# Substitutions in a minibinder against a Campylobacter HsdR domain protein

The target was a protein from an unclassified Campylobacter containing a type I restriction enzyme HsdR N-terminal domain. Its site consisted mainly of a strand near the end of the chain, with neighbouring helix, strand and loop residues.

Target sequence: MSNKTLNCPIRGELKVKEKAKDDLTFTEEYRRIECVKELLNLGYPKERFDFEKIVWDNLGNSGRNNIRADIVIYDDDKKEKIFLIAEIKRDDVNKKNETIETQLKPPLIKNKATYGIYYDGVENVFLDVGGGLRTRISFCKISKV

Starting binder, 92 residues: GKEEEFSQTVDIVENKDGSSKIINFDVTGKNMSEKDFKKELKIYAKKLIKRLAARPGPVLISKEIFKEFEKAYKKVGDEVLESFKKVVKVIN

Predicted starting complex, target first:
């Protein structure tokens, strides 16, 4: 009846749904997979991807504020230097600026990475750490007739 | 059955001085009547304008790309086109 799995080109079959309970909004994992497919289409080798990588280790009082990136891409096959970090959110524009400033930029700077991506299914913000931001704003609606 | 598909996409680059520039605009309708396309375009033009208005710096646009917006938006109402003009600054 309902689809209970998604296929990631890199991680294979995942036991997560395409849409949330409302059958209207896509899940975060669906958006993450969209981002993976876009990055593969741009030519990033699948062997250089990693997921849920700790990219900021907070050595403060608790250490509990580590930042775990949704997607990282390494510079080469040795996986020693992070080239790109992507952060994926559900379609919730109230968190875009907070995510970019607190979850994306600090680990990009710490790891001396080149590129960052914020994606929430509507806005795809591409950050060149040495340059400017590029943003694609895309609205798409599909209806059956 | 056929699926109707509406899509509106804008690409923006950010300049070092805090301004940004629209460098691409694309709007398409697949398997849509002209009436339905204009209905969706009006809705999503307003959503785009709201997002452009929320940006912290001026939003720049070339005359060439502005003409593409003008061509599309004047079909769905003077209010939409005038609102768009308020949130962008046309440059050379």
């Amino acid at each position: 009846m309902s689809n209970k799995t998604l296929n990631c080109p890199i991680r294979g079959e995942l036991k997560v749904k395409e849409k949330a309970k409302d059958d209207l909004t896509f899940t975060e994992e669906y958006r993450r997979i969209e981002c993976v497919k876009e990055l593969l289409n741009l030519g990033y080798p699948k062997e250089r991807f990693d997921f849920e990588k700790i990219v900021w280790d907070n050595l403060g009082n608790s250490g509990r504020n580590n930042i775990r990136a949704d997607i990282v891409i390494y510079d080469d096959d040795k996986k020693e230097k992070i080239f790109l970090i992507a952060e994926i959110k559900r379609d919730d524009v109230n968190k875009k600026n907070e995510t970019i400033e607190t979850q994306l930029k600090p680990p990009l700077i710490k790891n001396k990475a080149t590129y960052g991506i914020y994606y929430d299914g509507v806005e795809n913000v591409f950050l060149d750490v040495g340059g400017g931001l590029r943003t694609r704003i895309s609205f798409c609606k599909i209806s059956k007739v | 059955g056929k699926e109707e598909e509406f899509s509106q996409t804008v690409d923006i680059v950010e300049n070092k001085d805090g301004s940004s520039k629209i460098i691409n605009f694309d709007v398409t309708g697949k398997n849509m009547s002209e009436k339905d396309f204009k209905k969706e375009l009006k809705i999503y033009a307003k959503k785009l304008i709201k997002r452009l208005a929320a940006r912290p710096g001026p939003v720049l646009i070339s005359k060439e790309i502005f003409k593409e917006f003008e061509k599309a938006y004047k079909k769905v109402g003077d209010e939409v086109l005038e609102s768009f003009k308020k949130v962008v600054k046309v440059i050379n």

The binder's first strand paired with target residues Leu133 to Ser143 through backbone hydrogen bonds, while its first helix lay against the target's side chains. All structures and binding outcomes described here were computed rather than measured. Each mutant was made from, and compared with, the best design so far, called the template.

## Serine in place of Arg55

Introducing serine in place of Arg55 decreased the binder's predicted affinity. This loop arginine had only grazed target Thr135, and the mutant could not be placed reliably, so the contacts left the loss unexplained.

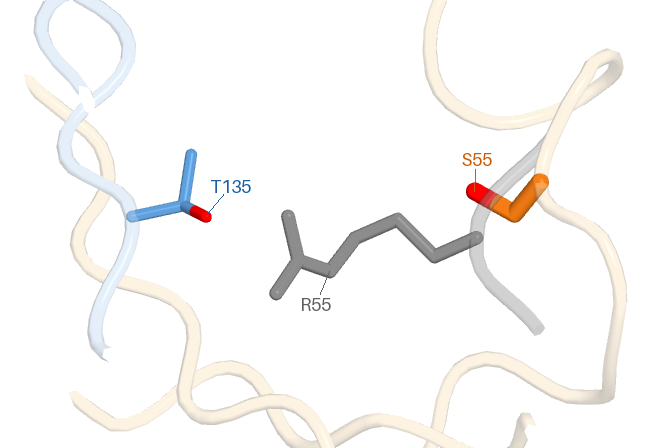
Serine in place of Arg55 near target Thr135, with the old side chain gray, the new one orange and the target blue. Only one of the repeated predictions is pictured each time, with dashes for its possible hydrogen bonds; only those that persist from model to model count as bonds in the text.

## Isoleucine, histidine and methionine in place of Phe6, Tyr44 and Arg51

The binder bearing isoleucine in place of Phe6, histidine in place of Tyr44 and methionine in place of Arg51 was predicted to underperform the template. Phe6 had paired with target Lys141. On the helix, Tyr44 had rested against target Phe139 and Lys141, while Arg51 had touched target Val122 and formed a salt bridge with Glu123. The mutant's pose was uncertain, and no single substitution could be blamed.

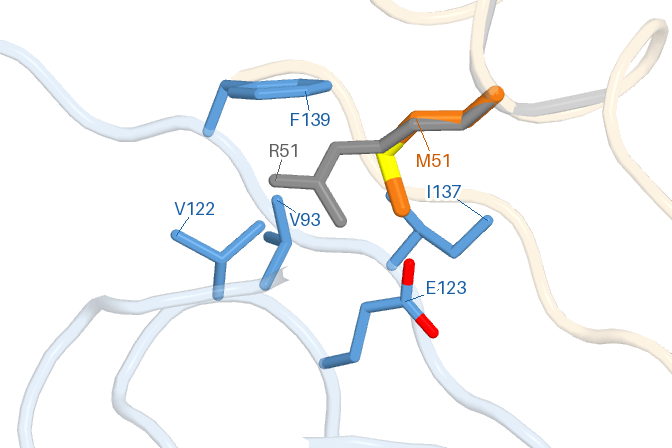
Methionine in place of Arg51, overlaid on the template's pose, with target Val93, Val122, Glu123, Ile137 and Phe139.

## Tryptophan in place of Val10

Tryptophan in place of Val10 weakened predicted affinity. The valine's backbone had hydrogen-bonded to target Ile137, midway along the paired strands. No dependable pose emerged, perhaps because the bulky indole fitted poorly where a compact, strand-favoring residue had been.

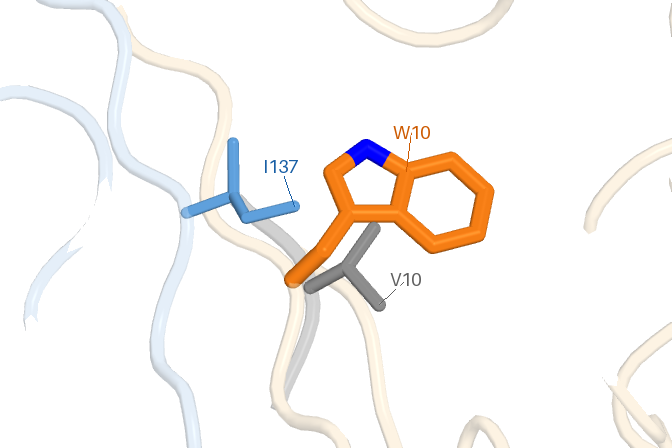
Tryptophan in place of Val10, with target Ile137.

## Asparagine in place of Lys2

On this prediction, asparagine in place of Lys2 made binding no different. A backbone hydrogen bond to target Val145 gave way to a glancing contact, suggesting that this terminal loop contributed little.

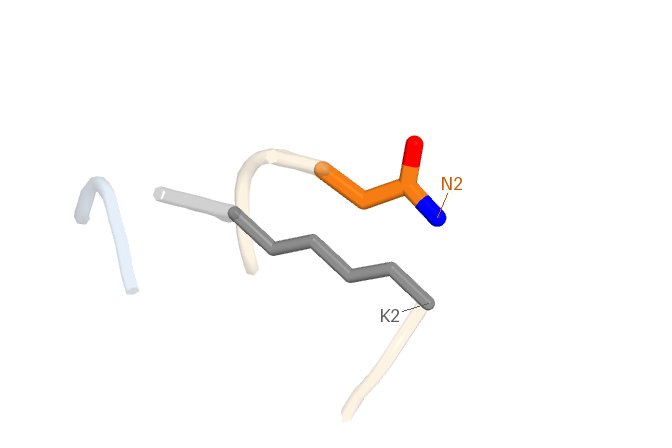
Asparagine in place of Lys2, with no target residue close enough to draw.

## Aspartate in place of Glu4

When aspartate was introduced in place of Glu4, modelled binding held steady. Both acidic residues paired with the backbone of target Ser143 and lay against Val145, so side-chain length seemed unimportant at this strand position.

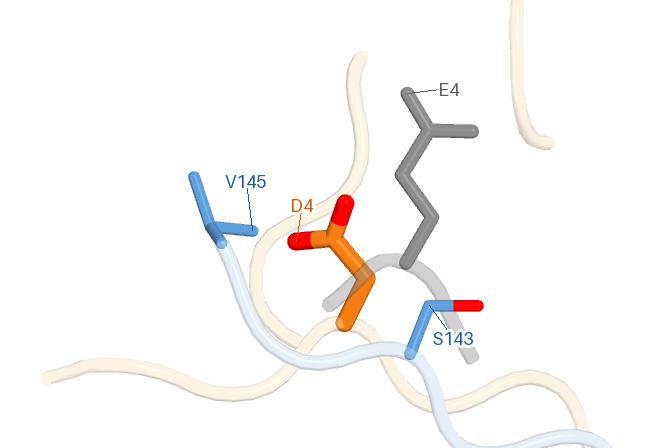
Aspartate in place of Glu4, with target Ser143 and Val145.

## Arginine in place of Gln8

With arginine in place of Gln8, the binder was predicted to bind less tightly. The glutamine had paired with the backbone of target Phe139, whereas the mutant's placement was unreliable. A charged group may have been unwelcome beside that aromatic ring.

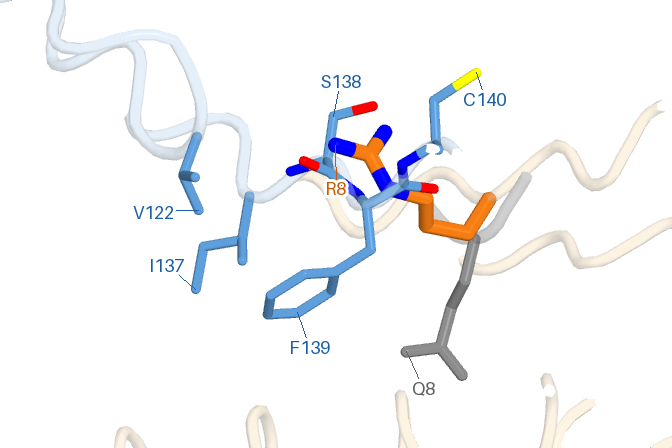
Arginine in place of Gln8, overlaid on the template's pose, with target Val122, Ile137 and Phe139.

## Arginine in place of Glu40

Introducing arginine in place of Glu40 decreased computed affinity. This helix glutamate had formed a salt bridge with target Lys141. Reversing its charge plausibly caused repulsion, although there was no trustworthy pose to confirm it.

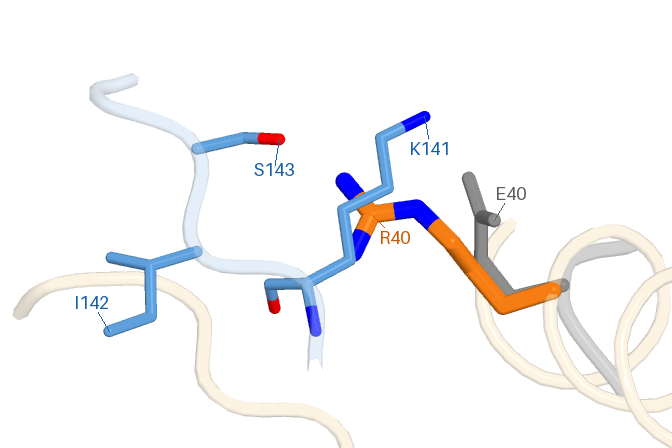
Arginine in place of Glu40, overlaid on the template's pose, with target Lys141, Ile142 and Ser143.

## Tyrosine in place of Gln8

The binder bearing tyrosine in place of Gln8 underperformed the template in the prediction. The strand pairing at target Phe139 could no longer be modelled with confidence. Aromatic rings can stack, but this one may have been too broad and rigid for the space.

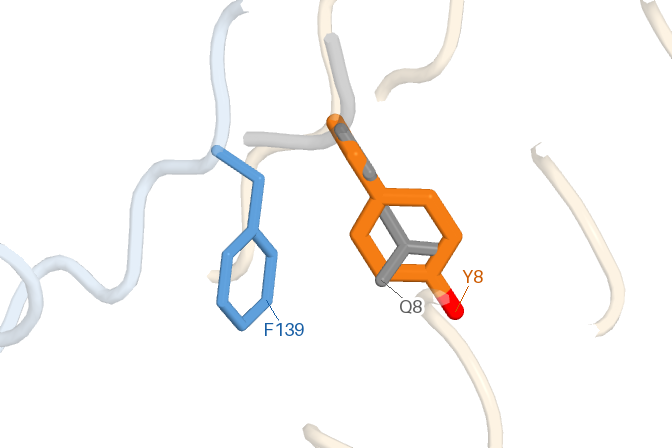
Tyrosine in place of Gln8, with target Phe139.

## Phenylalanine in place of Arg51

Phenylalanine in place of Arg51 greatly weakened predicted affinity. The arginine had leaned on target Val122 and formed a salt bridge with Glu123. The mutant found no convincing pose, probably in part because a nonpolar ring could not replace that charge pairing.

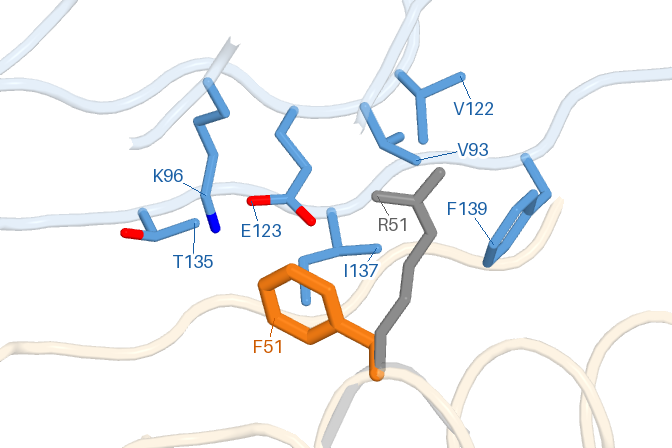
Phenylalanine in place of Arg51, overlaid on the template's pose, with target Val93, Val122 and Glu123.

## Methionine in place of Gln8

On this prediction, methionine in place of Gln8 made binding stronger. It kept the backbone hydrogen bond to target Phe139 and added packing against that residue. Binder Arg51 also reached target Val93, while binder Thr9 lost its hydrogen bond to target Ser138. A flexible, nonpolar chain apparently fitted where arginine and tyrosine had not. This mutant replaced the starting design as the template.

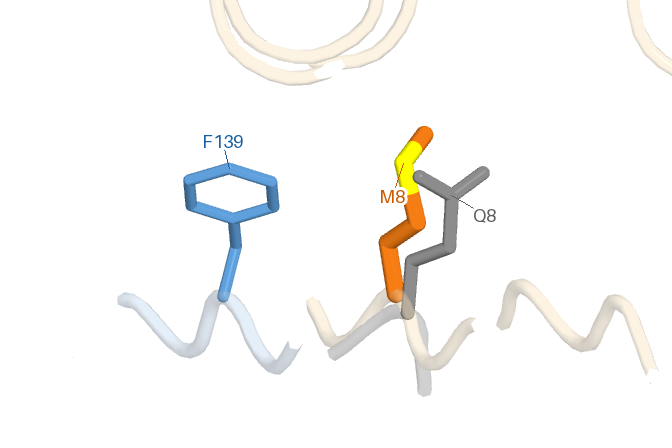
Methionine in place of Gln8, with target Phe139.

## Aspartate in place of Glu5

When aspartate was introduced in place of Glu5, modelled binding declined sharply. The glutamate had only brushed target residues Cys140 to Ile142, whereas aspartate hydrogen-bonded to Ser143 and the backbone of Lys141. However, binder Lys2 and Glu4 lost their backbone bonds to target Val145 and Ser143, and binder Glu3 left target Ile142. The new contacts seemingly came with a misaligned strand end.

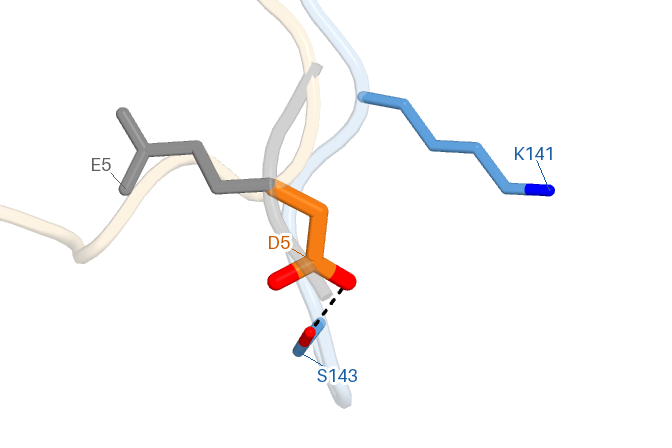
Aspartate in place of Glu5, with the template overlaid on the mutant's pose beside target Lys141 and Ser143.

## Arginine in place of Ser7

With arginine in place of Ser7, the binder was expected to bind about as tightly. This strand serine had skimmed target Phe139 and Cys140; arginine hydrogen-bonded to target Ser138 and rested on Cys140. The added contacts brought no clear benefit, and the substitution was not kept.

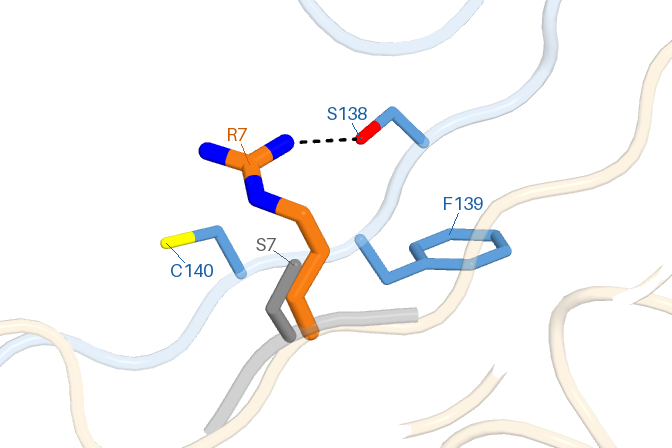
Arginine in place of Ser7, with target Ser138, Phe139 and Cys140.

## Glycine in place of Asp78

Introducing glycine in place of Asp78 left predicted affinity essentially unchanged. Neither residue, in the binder's third helix, made lasting contact with the target. Binder Glu3 gained contact with target Lys144, but the template stayed as it was.

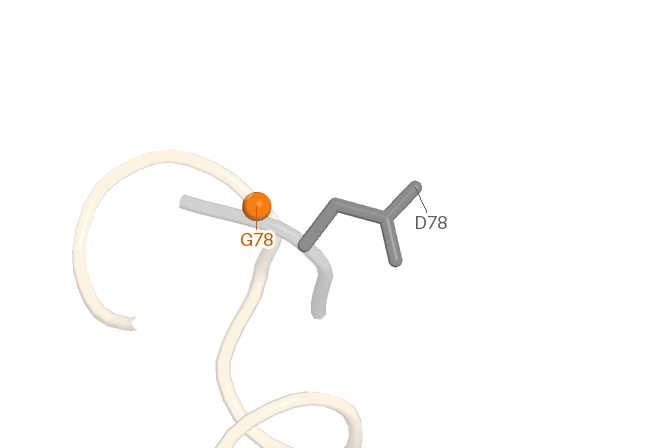
Glycine in place of Asp78, with no target residue close enough to draw.

## Phenylalanine in place of Glu40

The binder bearing phenylalanine in place of Glu40 was predicted to outperform the template. The salt bridge to target Lys141 gave way to packing, presumably against the lysine's hydrocarbon stem. Taken with the arginine mutant, this suggested that negative charge was dispensable here and positive charge harmful. The substitution joined Met8 in the template.

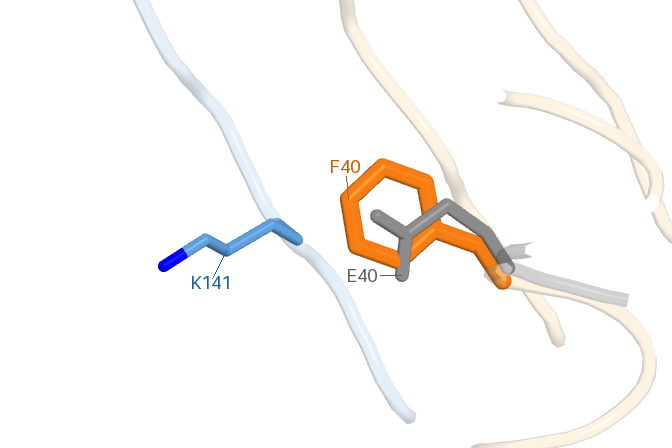
Phenylalanine in place of Glu40, with target Lys141.

## Glutamine in place of Lys47

Glutamine in place of Lys47 weakened computed affinity. Both helix residues lay against target Phe139. Binder Leu48 even gained contact with that residue, and binder Arg55 a salt bridge with target Glu123, so the contacts did not explain the decline. The template was retained.

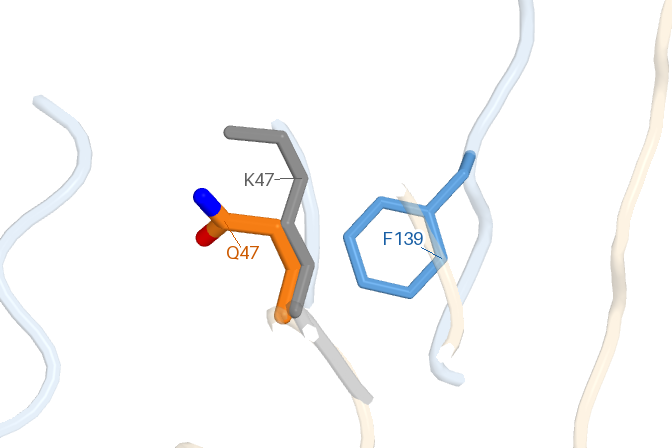
Glutamine in place of Lys47, with target Phe139.

## Glutamine in place of Lys47, phenylalanine in place of Arg55 and Tyr73

On this prediction, glutamine in place of Lys47, with phenylalanine in place of both Arg55 and Tyr73, made binding stronger. Gln47 still touched target Phe139, and position 73, in the second helix, had no stable target contact before or after. Arg55 had sat near the similarly charged target Lys96, whereas Phe55 settled against target Thr135. Binder Ile12 gained packing against target Ile137, and binder Glu14 and Ala54 gained hydrogen bonds to target Leu133 and Asn97, respectively.

Trading repulsion for packing at position 55 may have helped, since the unfavorable serine had removed the charge without supplying bulk. Neither phenylalanine was tested alone, however. All three substitutions were carried forward.

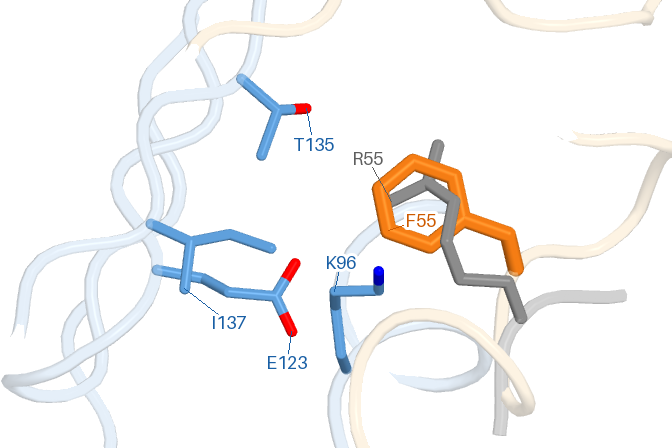
Phenylalanine in place of Arg55, with target Lys96, Glu123, Thr135 and Ile137.

## The resulting design

This last mutant was the best overall, with far better predicted binding than the starting design. It carried Met8, Phe40, Gln47, Phe55 and Phe73, and its interface was modelled with confidence.

Final sequence: GKEEEFSMTVDIVENKDGSSKIINFDVTGKNMSEKDFKKFLKIYAKQLIKRLAAFPGPVLISKEIFKEFEKAFKKVGDEVLESFKKVVKVIN

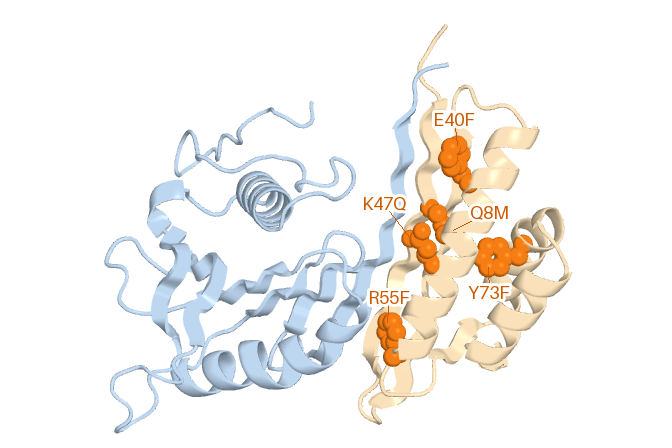
The final complex, with the target pale blue, the binder pale orange and the side chains that differ from the start as orange spheres.

## What the predictions favored

The predictions favored a binder strand whose even positions from 4 to 14 paired with the target's backbone, supported by a salt bridge from binder Asp11 to target Arg136. Position 8 preferred flexible, nonpolar methionine beside target Phe139, and position 10 preferred compact valine to tryptophan.

Along the binder's helix and following loop, the favored design placed aromatic or nonpolar side chains over the target strand: Phe40 and Tyr44 on target Lys141, Leu48 on target Ile137, and Phe55 on target Thr135. Position 51 favored arginine, which ultimately formed salt bridges with target Asp120 and Glu123.

The predictions argued against arginine or tyrosine at binder position 8, positive charge at 40, losing the charge at 51, aspartate at 5, serine at 55, and glutamine at 47 on its own.